Scientist: The target is a zinc finger CHC2-type domain-containing protein from Methylomonas: MPKFPHAVNATDIKSQISPIIFYQSALHNVKFDRNGWNEAGLCPFHNDRKAGSFFVNLRSGAFNCFSCGAKGSDIIAFTQQRYNLSFVEALKKLQADWGLL

The starting nanobody, numbered sequentially along its chain, is: EVQLVESGGGLVQPGGSLRLSCAASGVTSSDYVMGWFRQAPGKGREFVATHRRIGTSVRTNYADSVKGRFTISRDNAGNSVYLQMNSLRAEDTAVYYCLFFDLEIDDVNEESLYWGQGTQVTVSS

Backbone model:
């Protein structure tokens, strides 16, 4: 099925992609037990060998790693930093990966 | 607003011990992480240890370079965190910074993440 990309804004992306499902997909072998901030296993932004320094927020999509300093306010920022993408490229990647076209 | 005051740094010989303290004031959150980072001359800031109370349980984490030598603890009634540093090495020389992260704020900003001013630890013969 062909996909027709449209202009998409951050609000639309964030309203359609749950941080819970996003982080379960984006992170290896994580189990979340609360809303808000959760320890999120190994940090994907550095060569992390022990869990405990990387946190994600399941209400906002924010993330923070105490070890390497990676942080952001939402899943778009996560996608930008994870894949070294511009803001617009990250929006397009999220749109494509999550079938929002 | 949260304020952090570190103390306990100093000069110590290799193999010696120091205990760092960090007192947090202005804490209104019931769920937060406290911990320690360090910065050696000419290097970036490095994770050392974190402490979080989860209900009646405690979660602690350590950098591989300090595991078995350093112990993070927290007083039961207060908002102070301690770092017991044993078997110190020259490589442990750094400014040690206290961290406070408020887990009741759903973002990473000036209201949720606080750093102390740092305390110098020097390990030298």
């Amino acid at each position: 099925m062909p996909k027709f990309p449209h202009a998409v804004n951050a609000t639309d992306i964030k309203s359609q992609i749950s941080p819970i499902i996003f982080y379960q997909s984006a992170l290896h072998n994580v189990k979340f037990d609360r809303n808000g901030w959760n320890e999120a296993g190994l940090c994907p932004f550095h060569n992390d060998r022990k869990a405990g320094s990387f946190f994600v927020n399941l209400r906002s999509g924010a993330f923070n790693c105490f070890s390497c300093g990676a942080k952001g306010s939402d899943i778009i920022a996560f996608t930008q930093q994870r894949y070294n993408l511009s803001f617009v490229e990250a929006l397009k990647k999220l749109q494509a990966d999550w079938g929002l076209l | 607003e949260v304020q952090l005051v570190e103390s306990g740094g100093g000069l110590v010989q290799p193999g010696g011990s120091l205990r760092l303290s960090c007192a947090a004031s202005g804490v209104t959150s019931s769920d937060y992480v406290m911990g320690w980072f360090r910065q050696a001359p000419g290097k970036g800031r490095e994770f050392v240890a974190t402490h979080r109370r989860i209900g009646t349980s405690v979660r602690t984490n350590y950098a591989d370079s300090v595991k078995g030598r350093f112990t993070i603890s927290r007083d039961n009634a207060g908002n102070s965190v301690y770092l017991q540093m044993n078997s110190l090495r020259a490589e442990d020389t750094a400014v040690y910074y206290c961290l406070f992260f408020d887990l009741e704020i759903d973002d990473v900003n000036e209201e949720s993440l606080y750093w102390g001013q740092g305390t110098q630890v020097t390990v030298s013969s």

Colleague: Every structure here is modeled, and every verdict on binding is a prediction from the modeled interface rather than a measurement.

Scientist: What does D102N/L113F do in the nanobody's CDR3?

Colleague: It is expected to enhance affinity greatly, and becomes the parent. L113 only grazes target F66 and K71, whereas phenylalanine rests against F66. Position 102 skims target W37 either way. The aromatic pairing may explain the gain, but neighboring contacts also rearrange, and neither substitution is tested alone.

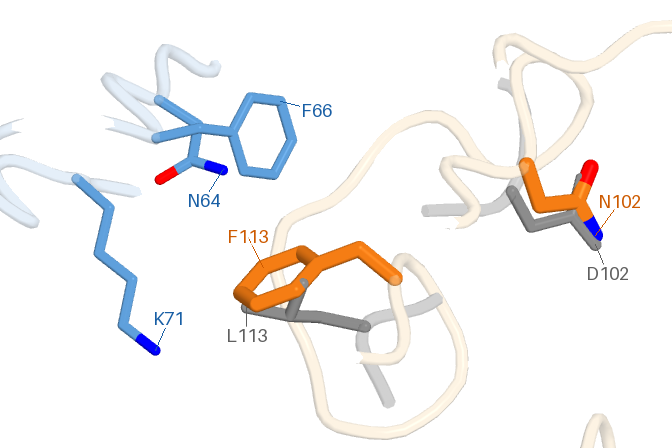
L113F and D102N near target N64, F66 and K71, with old side chains gray, new ones orange and target residues blue. The close-ups each come from a single predicted structure, whose polar contacts are dashed; a bond that most other predictions lack is treated as absent in the text.

Scientist: And V33Y/F113E, which brings in CDR1?

Colleague: That mutant is a better predicted binder and takes over as parent. V33 has no lasting contact, while tyrosine reaches target F55 and hydrogen-bonds to target E39. E113 still lies against target F66, adding a hydrogen bond to N64 and a salt bridge with K71. So position 113 apparently needs no ring, though the substitutions share the credit.

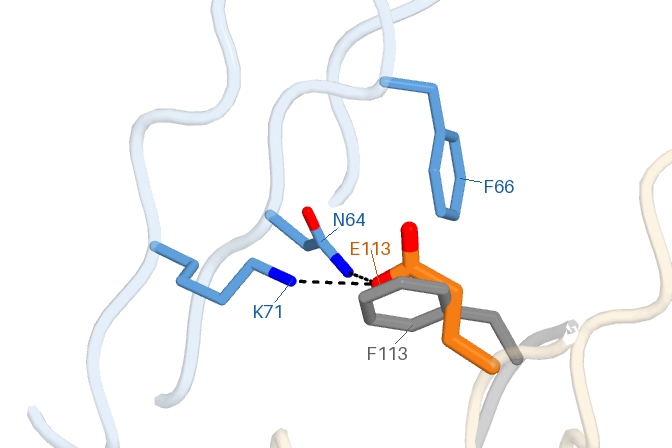
F113E with target N64, F66 and K71.

Scientist: What about Y33V/D107S?

Colleague: It is expected to reduce affinity, so the parent stays. Valine touches target F55 but cannot hydrogen-bond to E39. In CDR3, serine gives up the aspartate's hydrogen bond to target S73 and merely brushes W37. Either loss could matter.

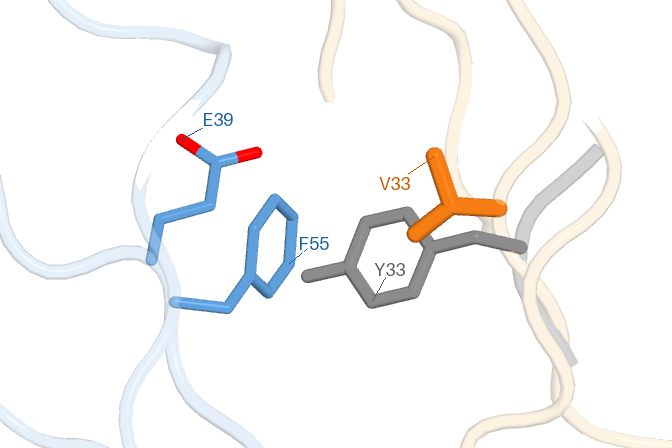
Y33V with target E39 and F55.

Scientist: Suppose 107 becomes histidine, along with a CDR2 change, in I54Q/D107H?

Colleague: That is a far poorer predicted binder. Q54 hydrogen-bonds to target R34, where isoleucine makes a packing contact. H107 loses the bond to target S73, and the salt bridge from binder R52 to target D33 disappears. The new hydrogen bond does not seem to make up for these losses.

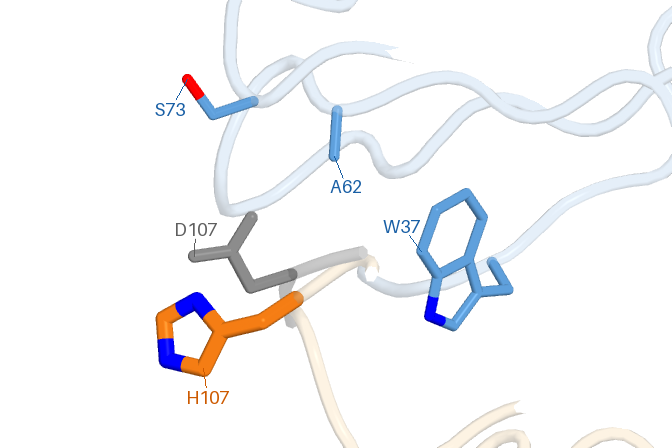
D107H with target W37, A62 and S73.

Scientist: How does L99Y/F101L/D106L fare, all within CDR3?

Colleague: It is expected to reduce affinity sharply, and the mutant cannot be placed reliably on the target. In the parent, L99 meets target F66, and F101 nestles among W37, F55 and F66. Binder D106 hydrogen-bonds to target N57 and the S60 backbone, and forms a salt bridge with target R59. Leucine's side chain can make none of those polar bonds.

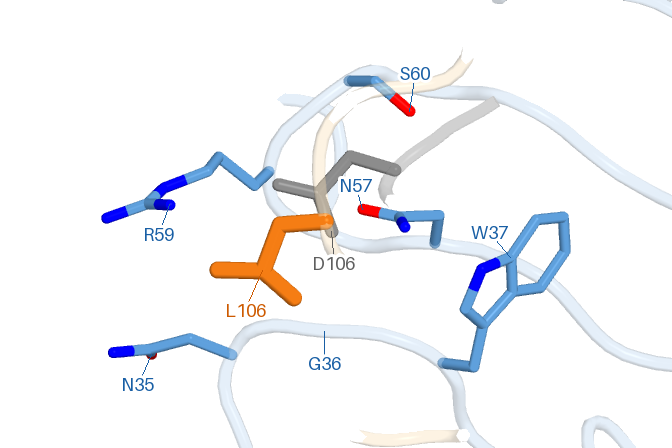
D106L with target N35, G36, W37, N57, R59 and S60.

Scientist: And L103Y/V108N, in the same loop?

Colleague: A much poorer predicted binder, with no trustworthy binding geometry. The parent's L103 leans on target W37, while V108 fits against W37, N64, K71 and G72. Tyrosine may be too bulky, or asparagine too polar, for this covering of the tryptophan.

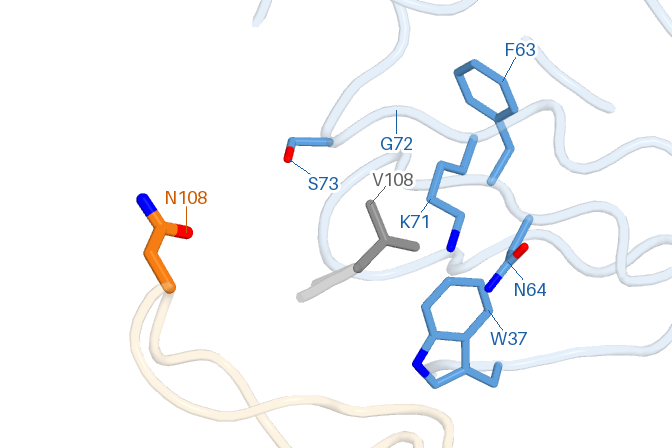
V108N, laid onto the parent's pose, with target W37, F63, N64, K71, G72 and S73.

Scientist: What comes of the modest changes in Y33F/N102S/E113D?

Colleague: They are expected to reduce affinity, and the nanobody shifts. Lacking the hydroxyl, F33 loses target E39 and sits against G52, F55 and F66. The shorter D113 retains target F66 and the K71 salt bridge but misses N64, which suggests that reach matters. Position 102 remains marginal.

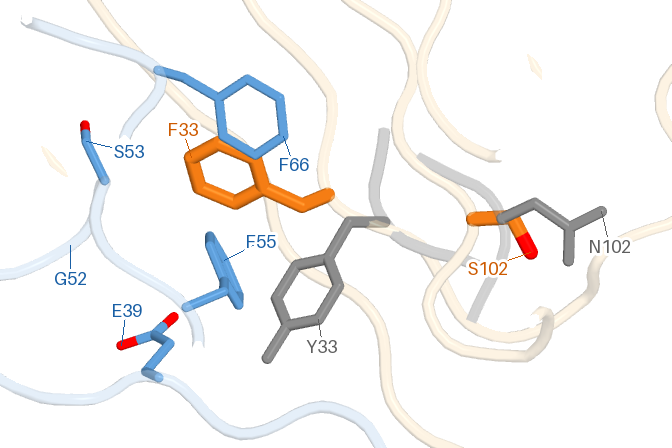
Y33F and N102S with target E39, G52, S53, F55 and F66.

Scientist: What happens with D31Y/F101I?

Colleague: The mutant is a far poorer predicted binder, and its placement is uncertain. D31, in CDR1, hardly reaches target R34 in the parent. Isoleucine at 101 is hydrophobic but lacks a flat ring to lay against the target's aromatics. That is a plausible cause, though Y31 could contribute.

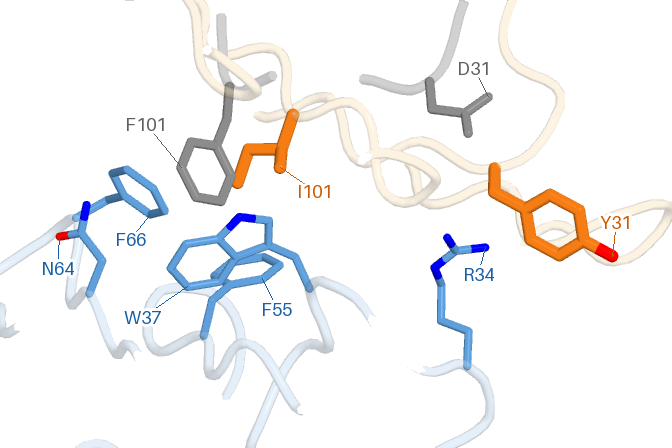
F101I and D31Y with target R34, W37, F55, N64 and F66.

Scientist: And F101H/D106S/E113L, with a different ring at 101?

Colleague: It is expected to reduce affinity, and the nanobody docks differently. H101 now meets target S18 and I21, S106 hydrogen-bonds to S18, and L113 has no persistent partner. Replacing the phenyl ring and both acids probably removes too much of what holds the original site.

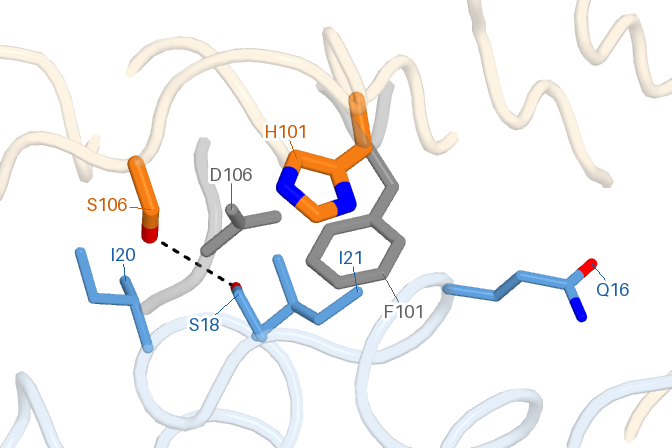
D106S and F101H, with the parent laid onto the new pose, near target Q16, S18, I20 and I21.

Scientist: How about D107S/N109T/E110P in CDR3?

Colleague: Predicted affinity is essentially unchanged, and the parent is kept. Positions 109 and 110 make no sustained contact before or after. S107 again loses target S73, so that hydrogen bond looks dispensable, unless the other substitutions offset its loss.

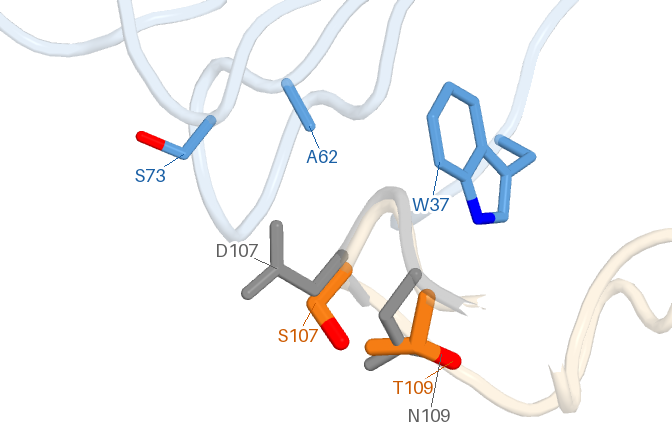
D107S and N109T with target W37, A62 and S73.

Scientist: What does D31N/F101T give?

Colleague: A much poorer predicted binder, for which no dependable pose emerges. D31N is a mild change at the interface's edge, whereas small, polar threonine cannot span target W37, F55 and F66 as phenylalanine does. I suspect position 101, although it never changes alone.

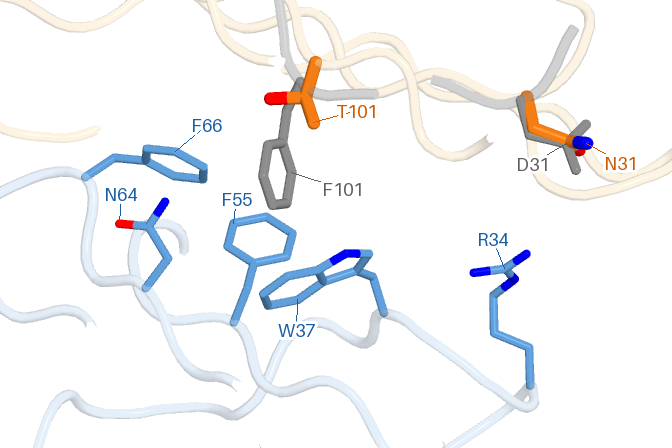
F101T and D31N, laid onto the parent's pose, with target R34, W37, F55, N64 and F66.

Scientist: And Y33T/N109T/E110P?

Colleague: This is expected to enhance affinity, and becomes the parent. The contacts don't explain it: threonine gives up tyrosine's hydrogen bond to target E39 and only grazes F55, while T109 and P110 stay clear of the target. Proline might stiffen CDR3 usefully, but that is conjecture. The bond from position 33 to E39 is apparently not essential.

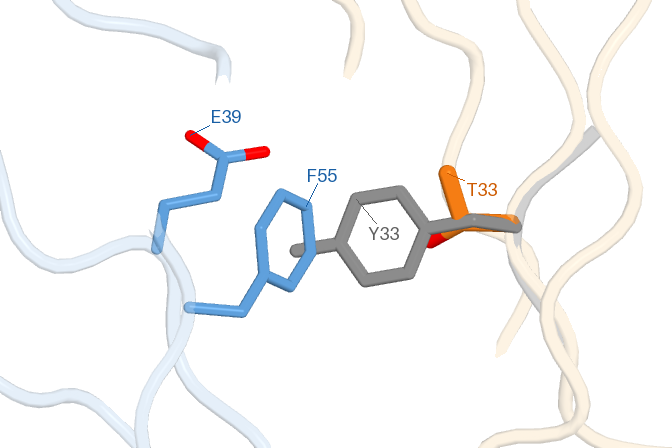
Y33T with target E39 and F55.

Scientist: From that parent, what does D31F/I105L do?

Colleague: It is expected to reduce affinity greatly. F31 lies against target R34, which aspartate scarcely reaches, but binder I54 loses R34 and binder F101 loses target F55. In CDR3, L105 preserves the backbone hydrogen bond to target W37. The added ring may displace useful contacts, or leucine may alter the loop.

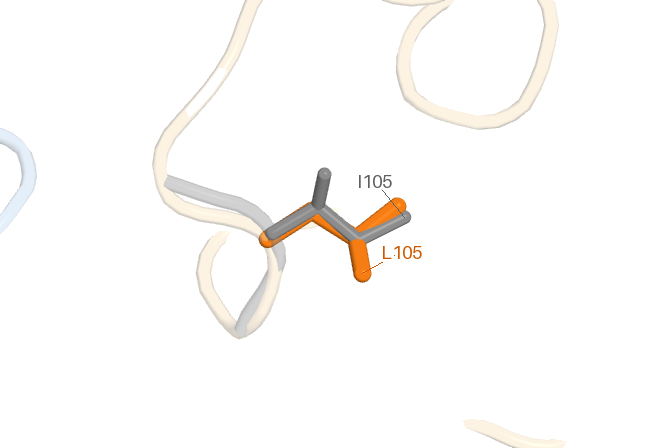
I105L, with no target residue close enough to be drawn.

Scientist: What about N102L/D106Y?

Colleague: It is a poorer predicted binder that adopts another pose. L102 brushes target S15 and Q16 instead of W37. Y106 finds no stable partner, abandoning the aspartate's bonds to target N57, R59 and S60. This fits the idea that D106 helps position the loop.

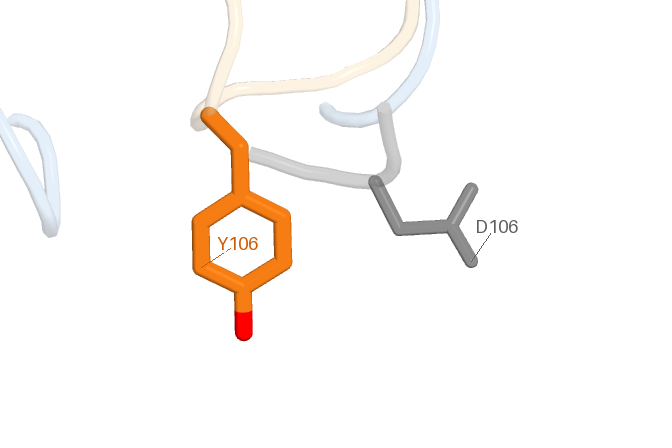
D106Y, with the parent laid onto the new pose and no target residue close enough to be drawn.

Scientist: And T33V/I54R?

Colleague: These are expected to reduce affinity. V33 makes fuller contact with target F55, but binder F101 loses it. R54 lies against target R34 as isoleucine does, now bringing positive charges together. Repulsion is plausible, though valine may share the blame.

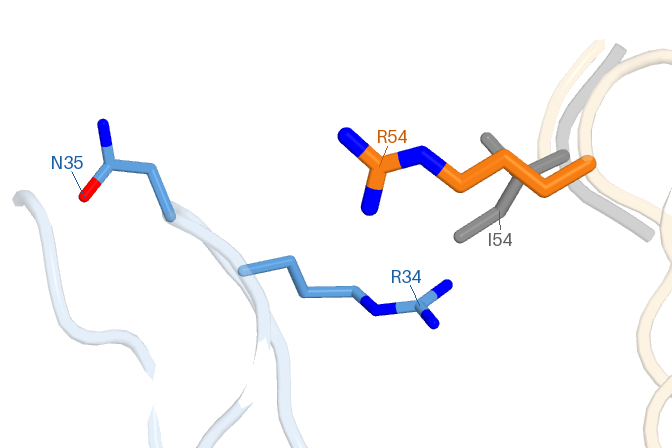
I54R with target R34 and N35.

Scientist: How does R52K/P110E compare, changing CDR2 and restoring the glutamate?

Colleague: It makes a poorer predicted binder. The parent's R52 forms a salt bridge with target D33, despite being near the positive R34. Lysine loses that bridge and only skims target E39, so arginine's reach and shape may matter beyond its charge. E110 makes no lasting contact, and binder F101 again loses target F55.

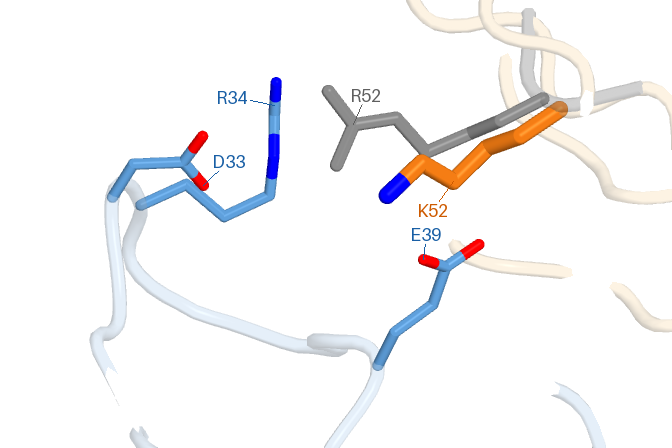
R52K with target D33, R34 and E39.

Scientist: What is the outcome for I54R/L103Y/D106S?

Colleague: A far poorer predicted binder, without a credible docked structure. The substitutions put a positive charge where I54 meets target R34, enlarge the residue against target W37, and remove the acid paired with target R59. Each also appears in another unfavorable combination, so none can be singled out.

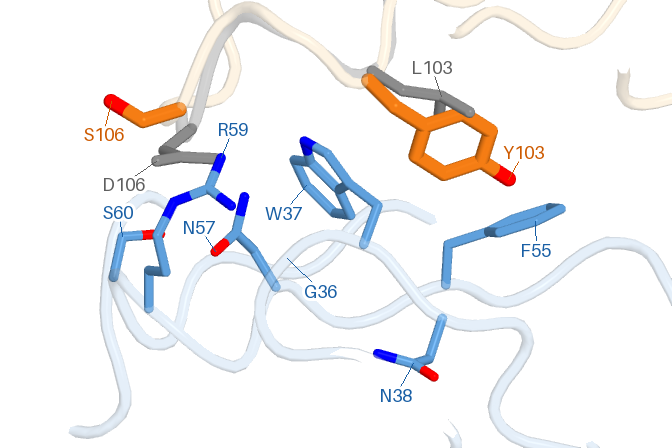
D106S and L103Y with target G36, W37, N38, F55, N57, R59 and S60.

Scientist: Which design comes out best overall?

Colleague: The Y33T/N109T/E110P mutant, a far better predicted binder than the start, with a confidently modeled interface. It carries V33T/D102N/N109T/E110P/L113E relative to the starting nanobody: EVQLVESGGGLVQPGGSLRLSCAASGVTSSDYTMGWFRQAPGKGREFVATHRRIGTSVRTNYADSVKGRFTISRDNAGNSVYLQMNSLRAEDTAVYYCLFFNLEIDDVTPESEYWGQGTQVTVSS

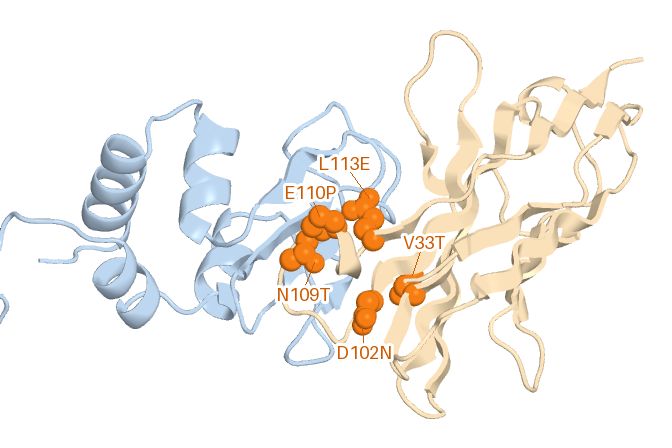
The final complex, with the target pale blue, the binder pale orange and side chains that differ from the start as orange spheres.

Scientist: So what does this target want from a binder?

Colleague: The predictions favor hydrophobic cover for its aromatic patch of W37, F55 and F66. That means phenylalanine at binder position 101 and aliphatic side chains at 99, 103 and 108, with framework F37 and W115 also meeting target F66.

Around that patch, they favor matched charges: binder D106 for target N57, R59 and S60, binder E113 for target N64 and K71, and binder R52 for target D33. Isoleucine at 54 suits target R34. T33, T109 and P110 are favored together, for reasons the contacts leave open.

The predictions argue against replacing F101 or D106, adding bulk at 31 or 103, making 108 polar, and placing arginine at 54. Because every mutant combines substitutions, these preferences are inferences, best supported where the same pattern recurs, as at 101 and 106.